Interviewer: The target is 2-amino-4-hydroxy-6-hydroxymethyldihydropteridine pyrophosphokinase from Gammaproteobacteria: MTAITAYIGLGSNLDDPRQQLQRALQALANMPDSTLLNASPFYRSAPLAGMAQNDYCNAVAAIATTLTARQLLQQLQQIENQQGRIRQQRWASRTLDLDLLLYDNAVIHTADLQVPHYALHQRPFVVFPLLDIAPDLKLPDGTALRDLAEQLSREGLSVF

The starting design is a 92-residue minibinder: SRVRLSREEKREIFERLRRRFKRILARIRELFEEMKGKDEYRRALIGQQIFVLEANLGSAKNGIKRIGDPKYEEIAREMFESERKLIERLRQ

Computed backbone of the complex, before any changes:
């Protein structure tokens, strides 16, 4: 099977979210039949004025893989569970989100797997990091990522 | 079936991983040099590329350890120590 490129969204807002994403990237690099190709800078969403909450940290990674989209999703879920298992002993919220954003040019729509990710085009904290590592990317429907980014605002989004 | 690796297979796996390790390390050196003189955004982007390559070095190290042969583990120890020293110097 020829390797394809998949894009993974990473997010965390608990404890040291930068460290959580660094650990997640290392786990992605160790997935079977896969190679970590690139990662965006870590981005931060500043809290709204008068609200006290942890910064959210986001990034996007590109991987080369011969795993199927479902196998890849299963690997991502395993990483989420492994990093969240210690947190569950303390009843903390979910510490790491790993989203399958894109799997080559595939369009997949099943009960538990949607590729492209359903909220991709609505999220600046996905689109702008994805643009950092894949500036010439086109979605399966032919939409250029650059055009999608022009419809979004960078407000409240900064590099960590 | 899961089969024990022959002597020749162990050599081939080790040499492939060793070449990969050396290529990744050379690329890390290039990126540290490229980083010089860049603005904060570009340094963050290159810094993440370096982090990705360091993660892939870790993956290659794990692959070498999984060969499970003391001969290759000893050779690898020297190689890993040189790598650690080099990266430490590059970050100063």
């Amino acid at each position: 099977m020829t390797a394809i490129t998949a894009y993974i969204g990473l997010g965390s807002n608990l404890d040291d979210p930068r460290q959580q994403l660094q650990r997640a990237l290392q786990a992605l690099a160790n997935m079977p039949d896969s190679t970590l190709l690139n990662a965006s800078p870590f981005y931060r969403s500043a809290p709204l004025a008068g609200m006290a909450q942890n910064d959210y940290c986001n990034a996007v990674a590109a991987i080369a893989t011969t795993l199927t989209a479902r196998q890849l999703l299963q690997q991502l879920q395993q990483i989420e569970n492994q990093q969240g298992r210690i947190r569950q002993q303390r009843w903390a919220s979910r510490t790491l989100d790993l989203d399958l954003l894109l799997y080559d040019n595939a369009v997949i729509h099943t009960a538990d797997l949607q590729v492209p990710h359903y909220a991709l085009h609505q999220r600046p904290f996905v689109v702008f990091p994805l643009l950092d590592i894949a500036p010439d990317l086109k979605l399966p429907d032919g939409t250029a990522l650059r055009d999608l980014a022009e419809q979004l605002s960078r407000e409240g989004l900064s590099v960590f | 079936s899961r089969v024990r690796l022959s002597r020749e297979e162990k050599r081939e796996i080790f040499e492939r991983l060793r070449r990969r390790f050396k290529r990744i390390l050379a690329r890390i050196r290039e990126l540290f040099e490229e980083m010089k003189g860049k603005d904060e955004y570009r340094r963050a982007l290159i810094g993440q590329q370096i982090f990705v390559l360091e993660a892939n070095l870790g993956s290659a190290k794990n692959g070498i350890k999984r060969i499970g042969d003391p001969k290759y583990e000893e050779i690898a120890r020297e190689m890993f120590e040189s790598e650690r020293k080099l990266i430490e110097r590059l970050r100063q």

How does it sit?

Designer: Its second helix lies across the target. Binder Y41, A44, L45 and Q48 gather around the target's S40–F42 loop and D132. Binder F51 lies against target Q22, L25 and Q26, and V52 against L36, N38 and A39. Farther along, binder N56, S59 and N62 form hydrogen bonds. All structures and effects on binding here are computed, not measured. Each design is compared with the parent, the best so far.

Interviewer: Take binder Y to R at position 41, with G to A at position 63. Y41 touches and hydrogen-bonds to target D132; G63 has no steady contact.

Designer: The pair is predicted to be harmful. R41 forms a salt bridge with D132, A63 stays clear, and binder A44 loses target P41. Charge pairing may not make up for the ring, though neither replacement is isolated.

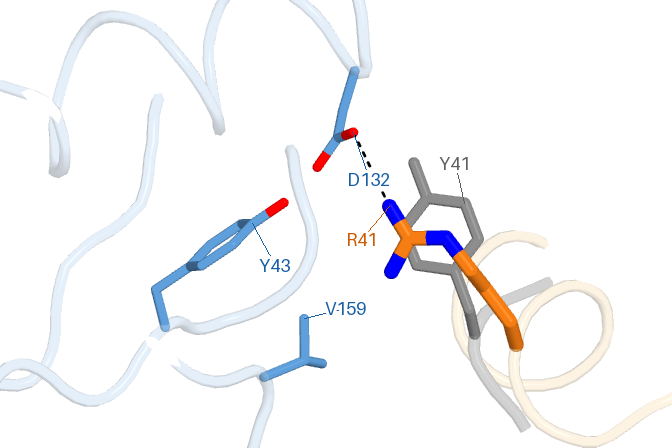
Y to R at position 41 near target Y43, D132 and V159, with the old side chain gray, the new one orange and target residues blue. These views use one predicted model apiece and draw its polar contacts as dashes; the text counts only contacts that most of the models share.

Interviewer: What about R to K at position 20, with A to G at position 55? R20 grazes target T35, and A55 rests against Q26.

Designer: By the model, this design is far less likely to bind, and it cannot be placed reliably. Glycine removes a contacting methyl group and may loosen the helix, but K20 could contribute too.

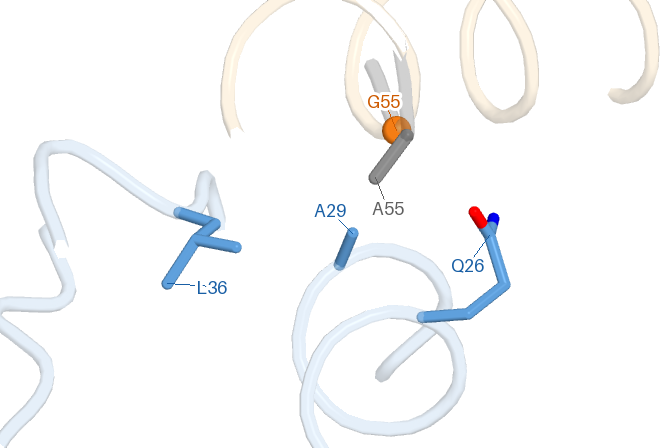
A to G at position 55, with target Q26, A29 and L36.

Interviewer: And Q to R at position 49, with S to A at position 59? Q49 brushes target N38; S59 hydrogen-bonds to the backbone of target A29.

Designer: These are predicted to be helpful, and both enter the parent. R49 hydrogen-bonds to the target's L37 backbone, while A59 lightly touches A29 and N30. Arginine's reach or alanine's preference for helices could explain it.

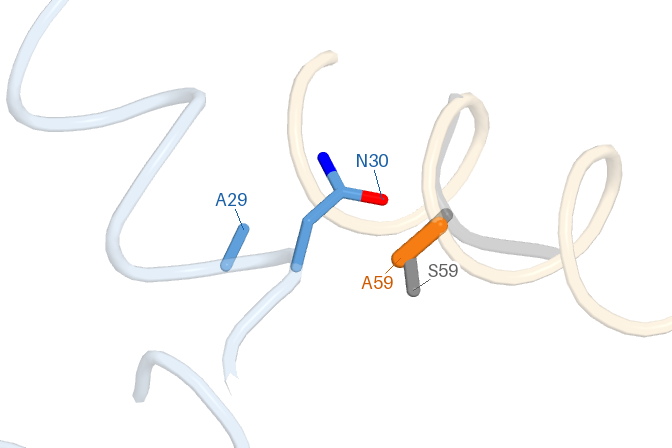
S to A at position 59, with target A29 and N30.

Interviewer: Consider A to G at position 44, where the alanine meets target P41.

Designer: The model makes binding less likely. G44 has no steady contact, so the small nonpolar patch between methyl group and proline ring probably matters.

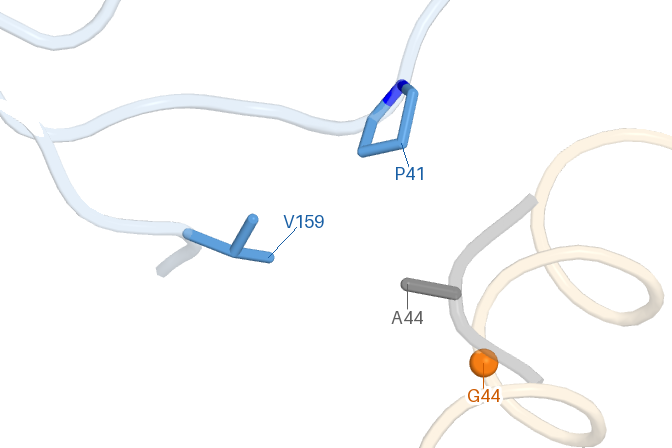
A to G at position 44, with target P41 and V159.

Interviewer: Suppose we have A to W at position 44, with Y to K at position 41. A44 touches target P41; in this parent, Y41 hydrogen-bonds to D132 and leans on V159.

Designer: That is predicted to be very harmful, leaving no dependable bound arrangement. Tryptophan may be too big for the space, and lysine gives up the aromatic ring; either could be responsible.

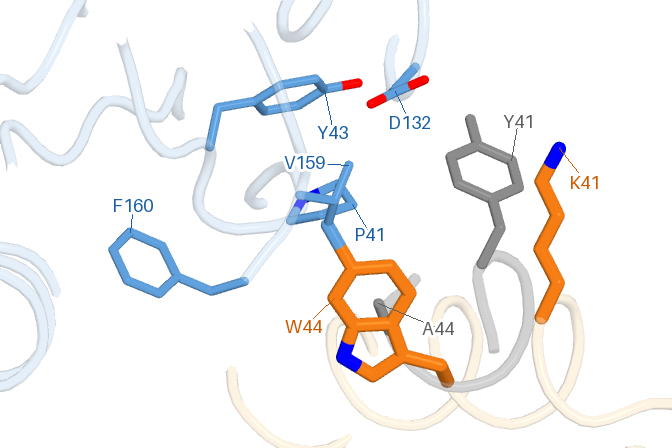
A to W at position 44 and Y to K at position 41, with target P41, Y43, D132, V159 and F160.

Interviewer: How about F to T at position 21, with L to I at position 45? F21 has no regular target contact; L45 sits against target P41 and D132.

Designer: This design is more likely to bind, by the model, and becomes the parent. I45 touches the same residues and T21 stays off the target, so the contacts don't explain the gain.

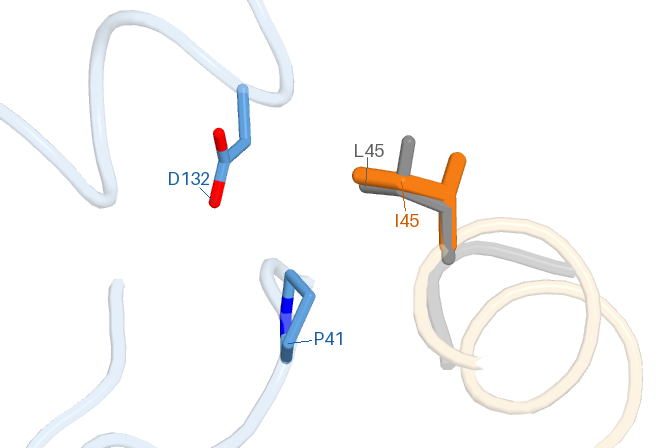
L to I at position 45, with target P41 and D132.

Interviewer: Then I to H at position 45, where isoleucine contacts target P41 and D132?

Designer: Predicted binding suffers greatly. H45 still reaches both, but binder Y41 loses its hydrogen bond and packing with D132. A flat, polar ring seems to disturb its neighbour where an aliphatic side chain fits.

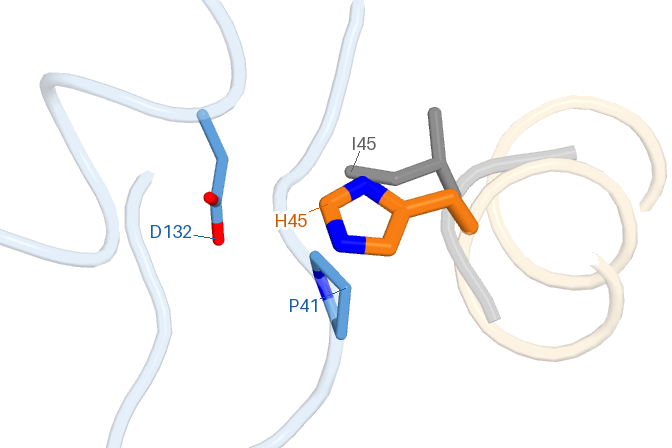
I to H at position 45, with target P41 and D132.

Interviewer: Take Q to N at position 48, with V to I at position 52. Q48 hydrogen-bonds to the target's S40 backbone and lies along S40, P41 and F42. V52 touches L36, N38 and A39.

Designer: Binding becomes far less likely, by the model. N48 keeps the hydrogen bond but not the packing, and I52 trades N38 for L25. Binder Y41 and I45 stop nestling against D132, and A44 leaves P41. The shorter amide, the bulkier I52 or both may shift the helix.

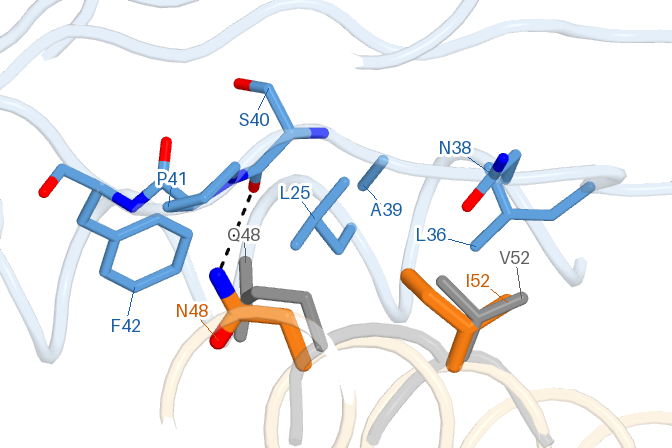
Q to N at position 48 and V to I at position 52, with target L25, L36 and N38 through F42.

Interviewer: What of I to L at position 45, with A to T at position 55? I45 meets target P41 and D132, and A55 meets Q26.

Designer: The prediction is that they are harmful. L45 keeps only P41, and T55 touches A29 instead of Q26. Binder Y41 gains V159 and V52 gains L37, but Q48 loses P41, A59 loses A29, and N62 loses its hydrogen bond to N30. The helix appears to settle differently.

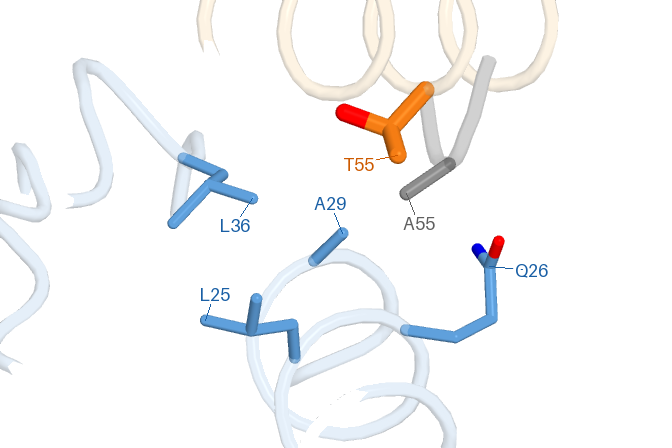
A to T at position 55, with target L25, Q26, A29 and L36.

Interviewer: And A to T at position 55 alone, from that same contact with target Q26?

Designer: It too is less likely to bind, by the model. T55 again moves to A29 and binder V52 gains L37, while Q48 loses P41 and F42, and F51 loses Q26. A branched side chain probably crowds this spot, which could account for the previous result as well.

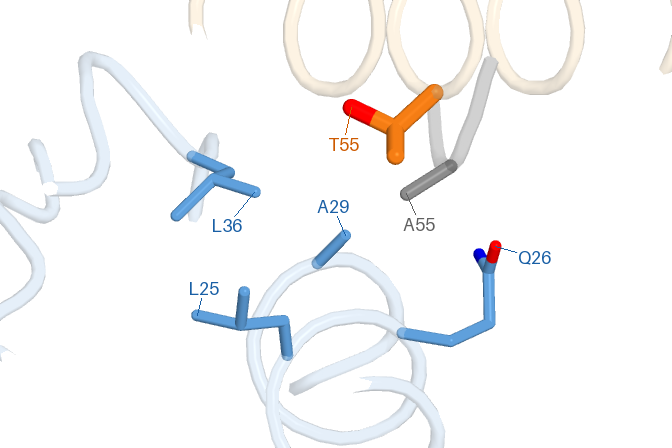
A to T at position 55 on its own, with target L25, Q26, A29 and L36.

Interviewer: Consider N to F at position 56, with A to L at position 59. N56 hydrogen-bonds to the target's L36 backbone; A59 rests against A29.

Designer: The predicted harm is large, and the model finds no convincing placement. Phenylalanine cannot supply that hydrogen bond, and both replacements add bulk where the helix probably runs close to the target.

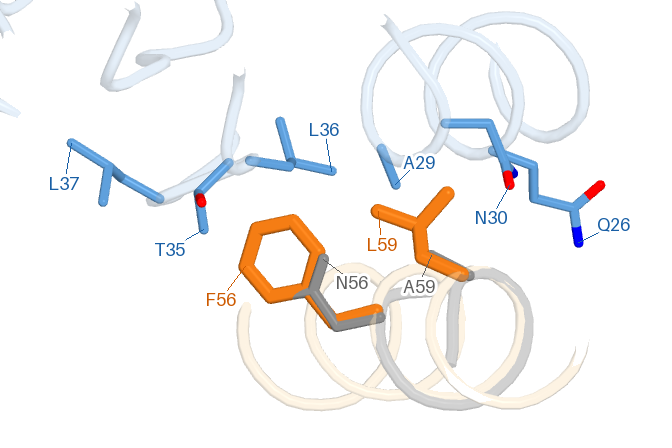
N to F at position 56 and A to L at position 59, laid onto the parent's pose, with target Q26, A29, N30 and T35 through L37.

Interviewer: What does A to T at position 59 do, given alanine's contact with target A29?

Designer: It is predicted to be harmful. T59 hydrogen-bonds to the A29 backbone and to N30, and binder Y41 gains V159. However, binder N62 loses its bond to N30, and F51 loses Q26. Threonine may compete with N62, so a new hydrogen bond need not be a net gain.

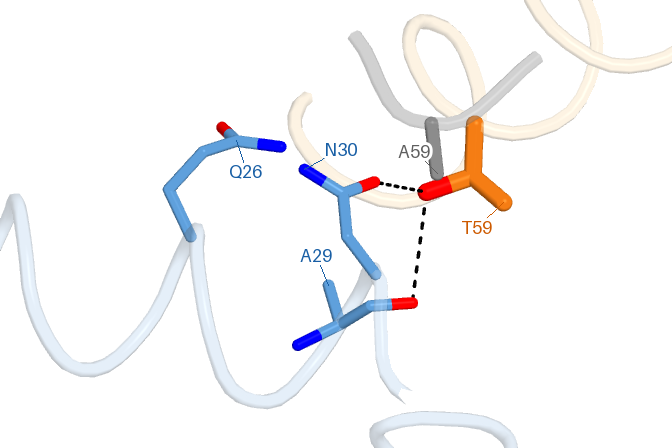
A to T at position 59, with target Q26, A29 and N30.

Interviewer: How about Q to I at position 48, with N to Y at position 62? Q48 contacts target S40 through F42, hydrogen-bonding to the S40 backbone; N62 hydrogen-bonds to N30.

Designer: The model rates this design less likely to bind. I48 touches A39 through F42 and Y62 touches N30, but neither keeps its hydrogen bond. Binder A55's backbone gains one to Q26, while Y41 and I45 lose packing with D132, and A44 with P41. Nonpolar contact seems a poor substitute for these amides, though their shares are unclear.

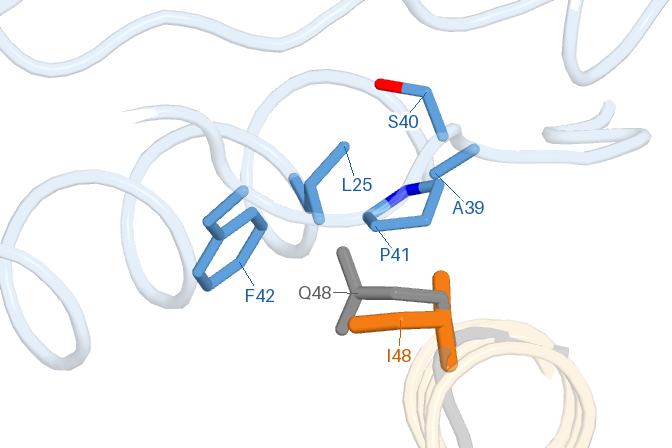
Q to I at position 48, with target L25 and A39 through F42.

Interviewer: Take L to G at position 53, where leucine makes no steady contact with the target.

Designer: That replacement is predicted to be helpful, and the parent takes it on. G53 makes no steady contact either, so the interface offers no explanation, and glycine usually destabilizes helices.

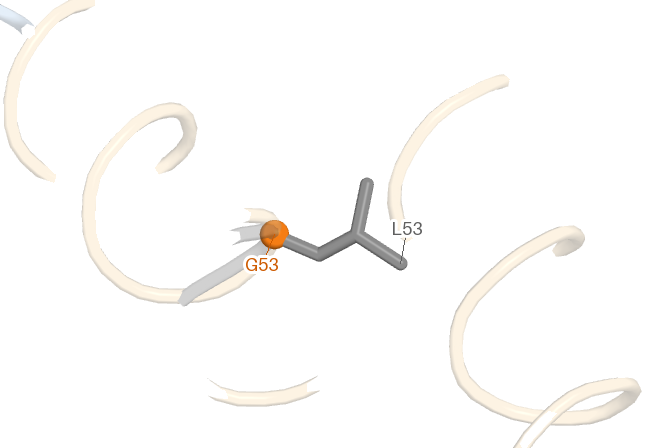
L to G at position 53, with no target residue near enough to draw.

Interviewer: And R to K at position 20, with Y to T at position 41? R20 skims target T35; Y41 touches and hydrogen-bonds to D132.

Designer: Binding is less likely, by the model. Neither new residue holds a contact, and binder I45 loses D132. Threonine is probably too short to reach that aspartate, although K20's part remains unknown.

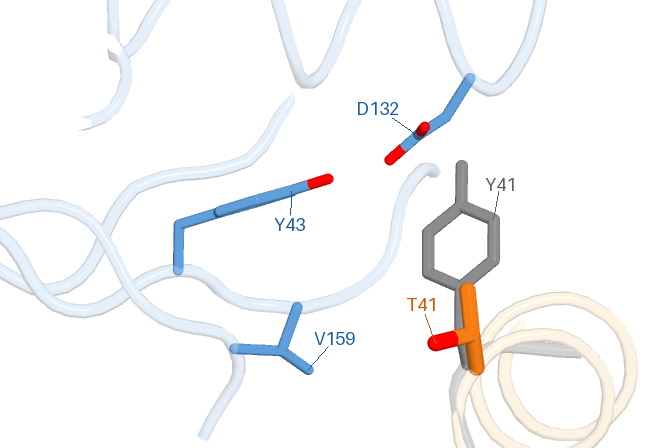
Y to T at position 41, with target Y43, D132 and V159.

Interviewer: What about I to L at position 45, with E to M at position 83? I45 lies against target P41 and D132; E83, in the binder's third helix, has no steady contact.

Designer: Together they are predicted to be harmless, with little change, and the parent stays. L45 keeps both contacts and M83 stays off the target. Leucine and isoleucine seem similarly suitable, so the earlier gain may owe something to T21.

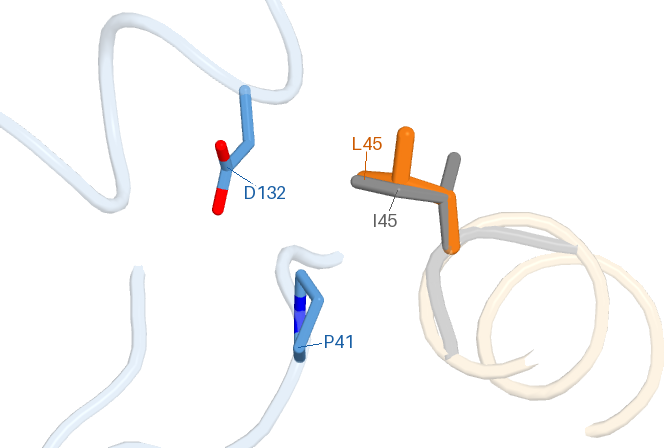
I to L at position 45, with target P41 and D132.

Interviewer: Which design is best overall?

Designer: The one carrying T21, I45, R49, G53 and A59. By the model it is far more likely to bind than the start, with a confidently predicted interface, although R49's hydrogen bond is not among its steady contacts.

Its sequence is: SRVRLSREEKREIFERLRRRTKRILARIRELFEEMKGKDEYRRAIIGQRIFVGEANLGAAKNGIKRIGDPKYEEIAREMFESERKLIERLRQ

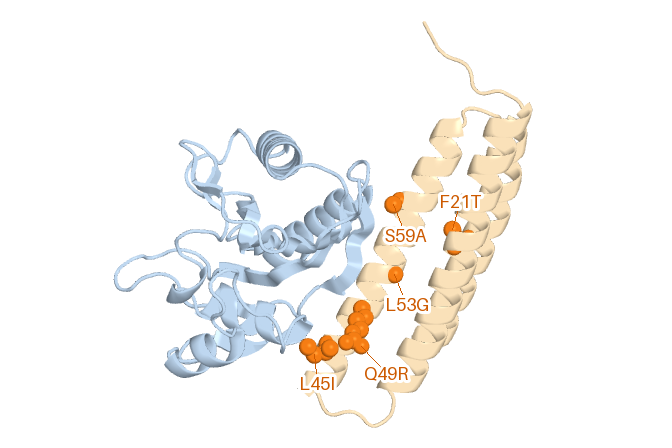
The final complex, with target pale blue, binder pale orange and side chains that differ from the start as orange spheres.

Interviewer: So what does this target want from a binder?

Designer: The predictions favor a closely fitting helix. Around target P41 and D132, they favor tyrosine at binder position 41, alanine at 44, and isoleucine or leucine at 45. Glutamine at 48 both covers the target's loop and bonds to its backbone. Binder F51 and V52 supply the central nonpolar contact, though F51 is never varied. Alanine suits 55 and 59, facing target Q26 and A29, while asparagines at 56 and 62 bond to the target's L36 backbone and N30.

The predictions argue against histidine at 45, glycine at 44, and threonine at 55 or 59. Less certainly, since these come from paired replacements, they discourage losing Y41 or the hydrogen-bonding amides, shrinking 55 to glycine, and adding bulk at 44, 52 or 59.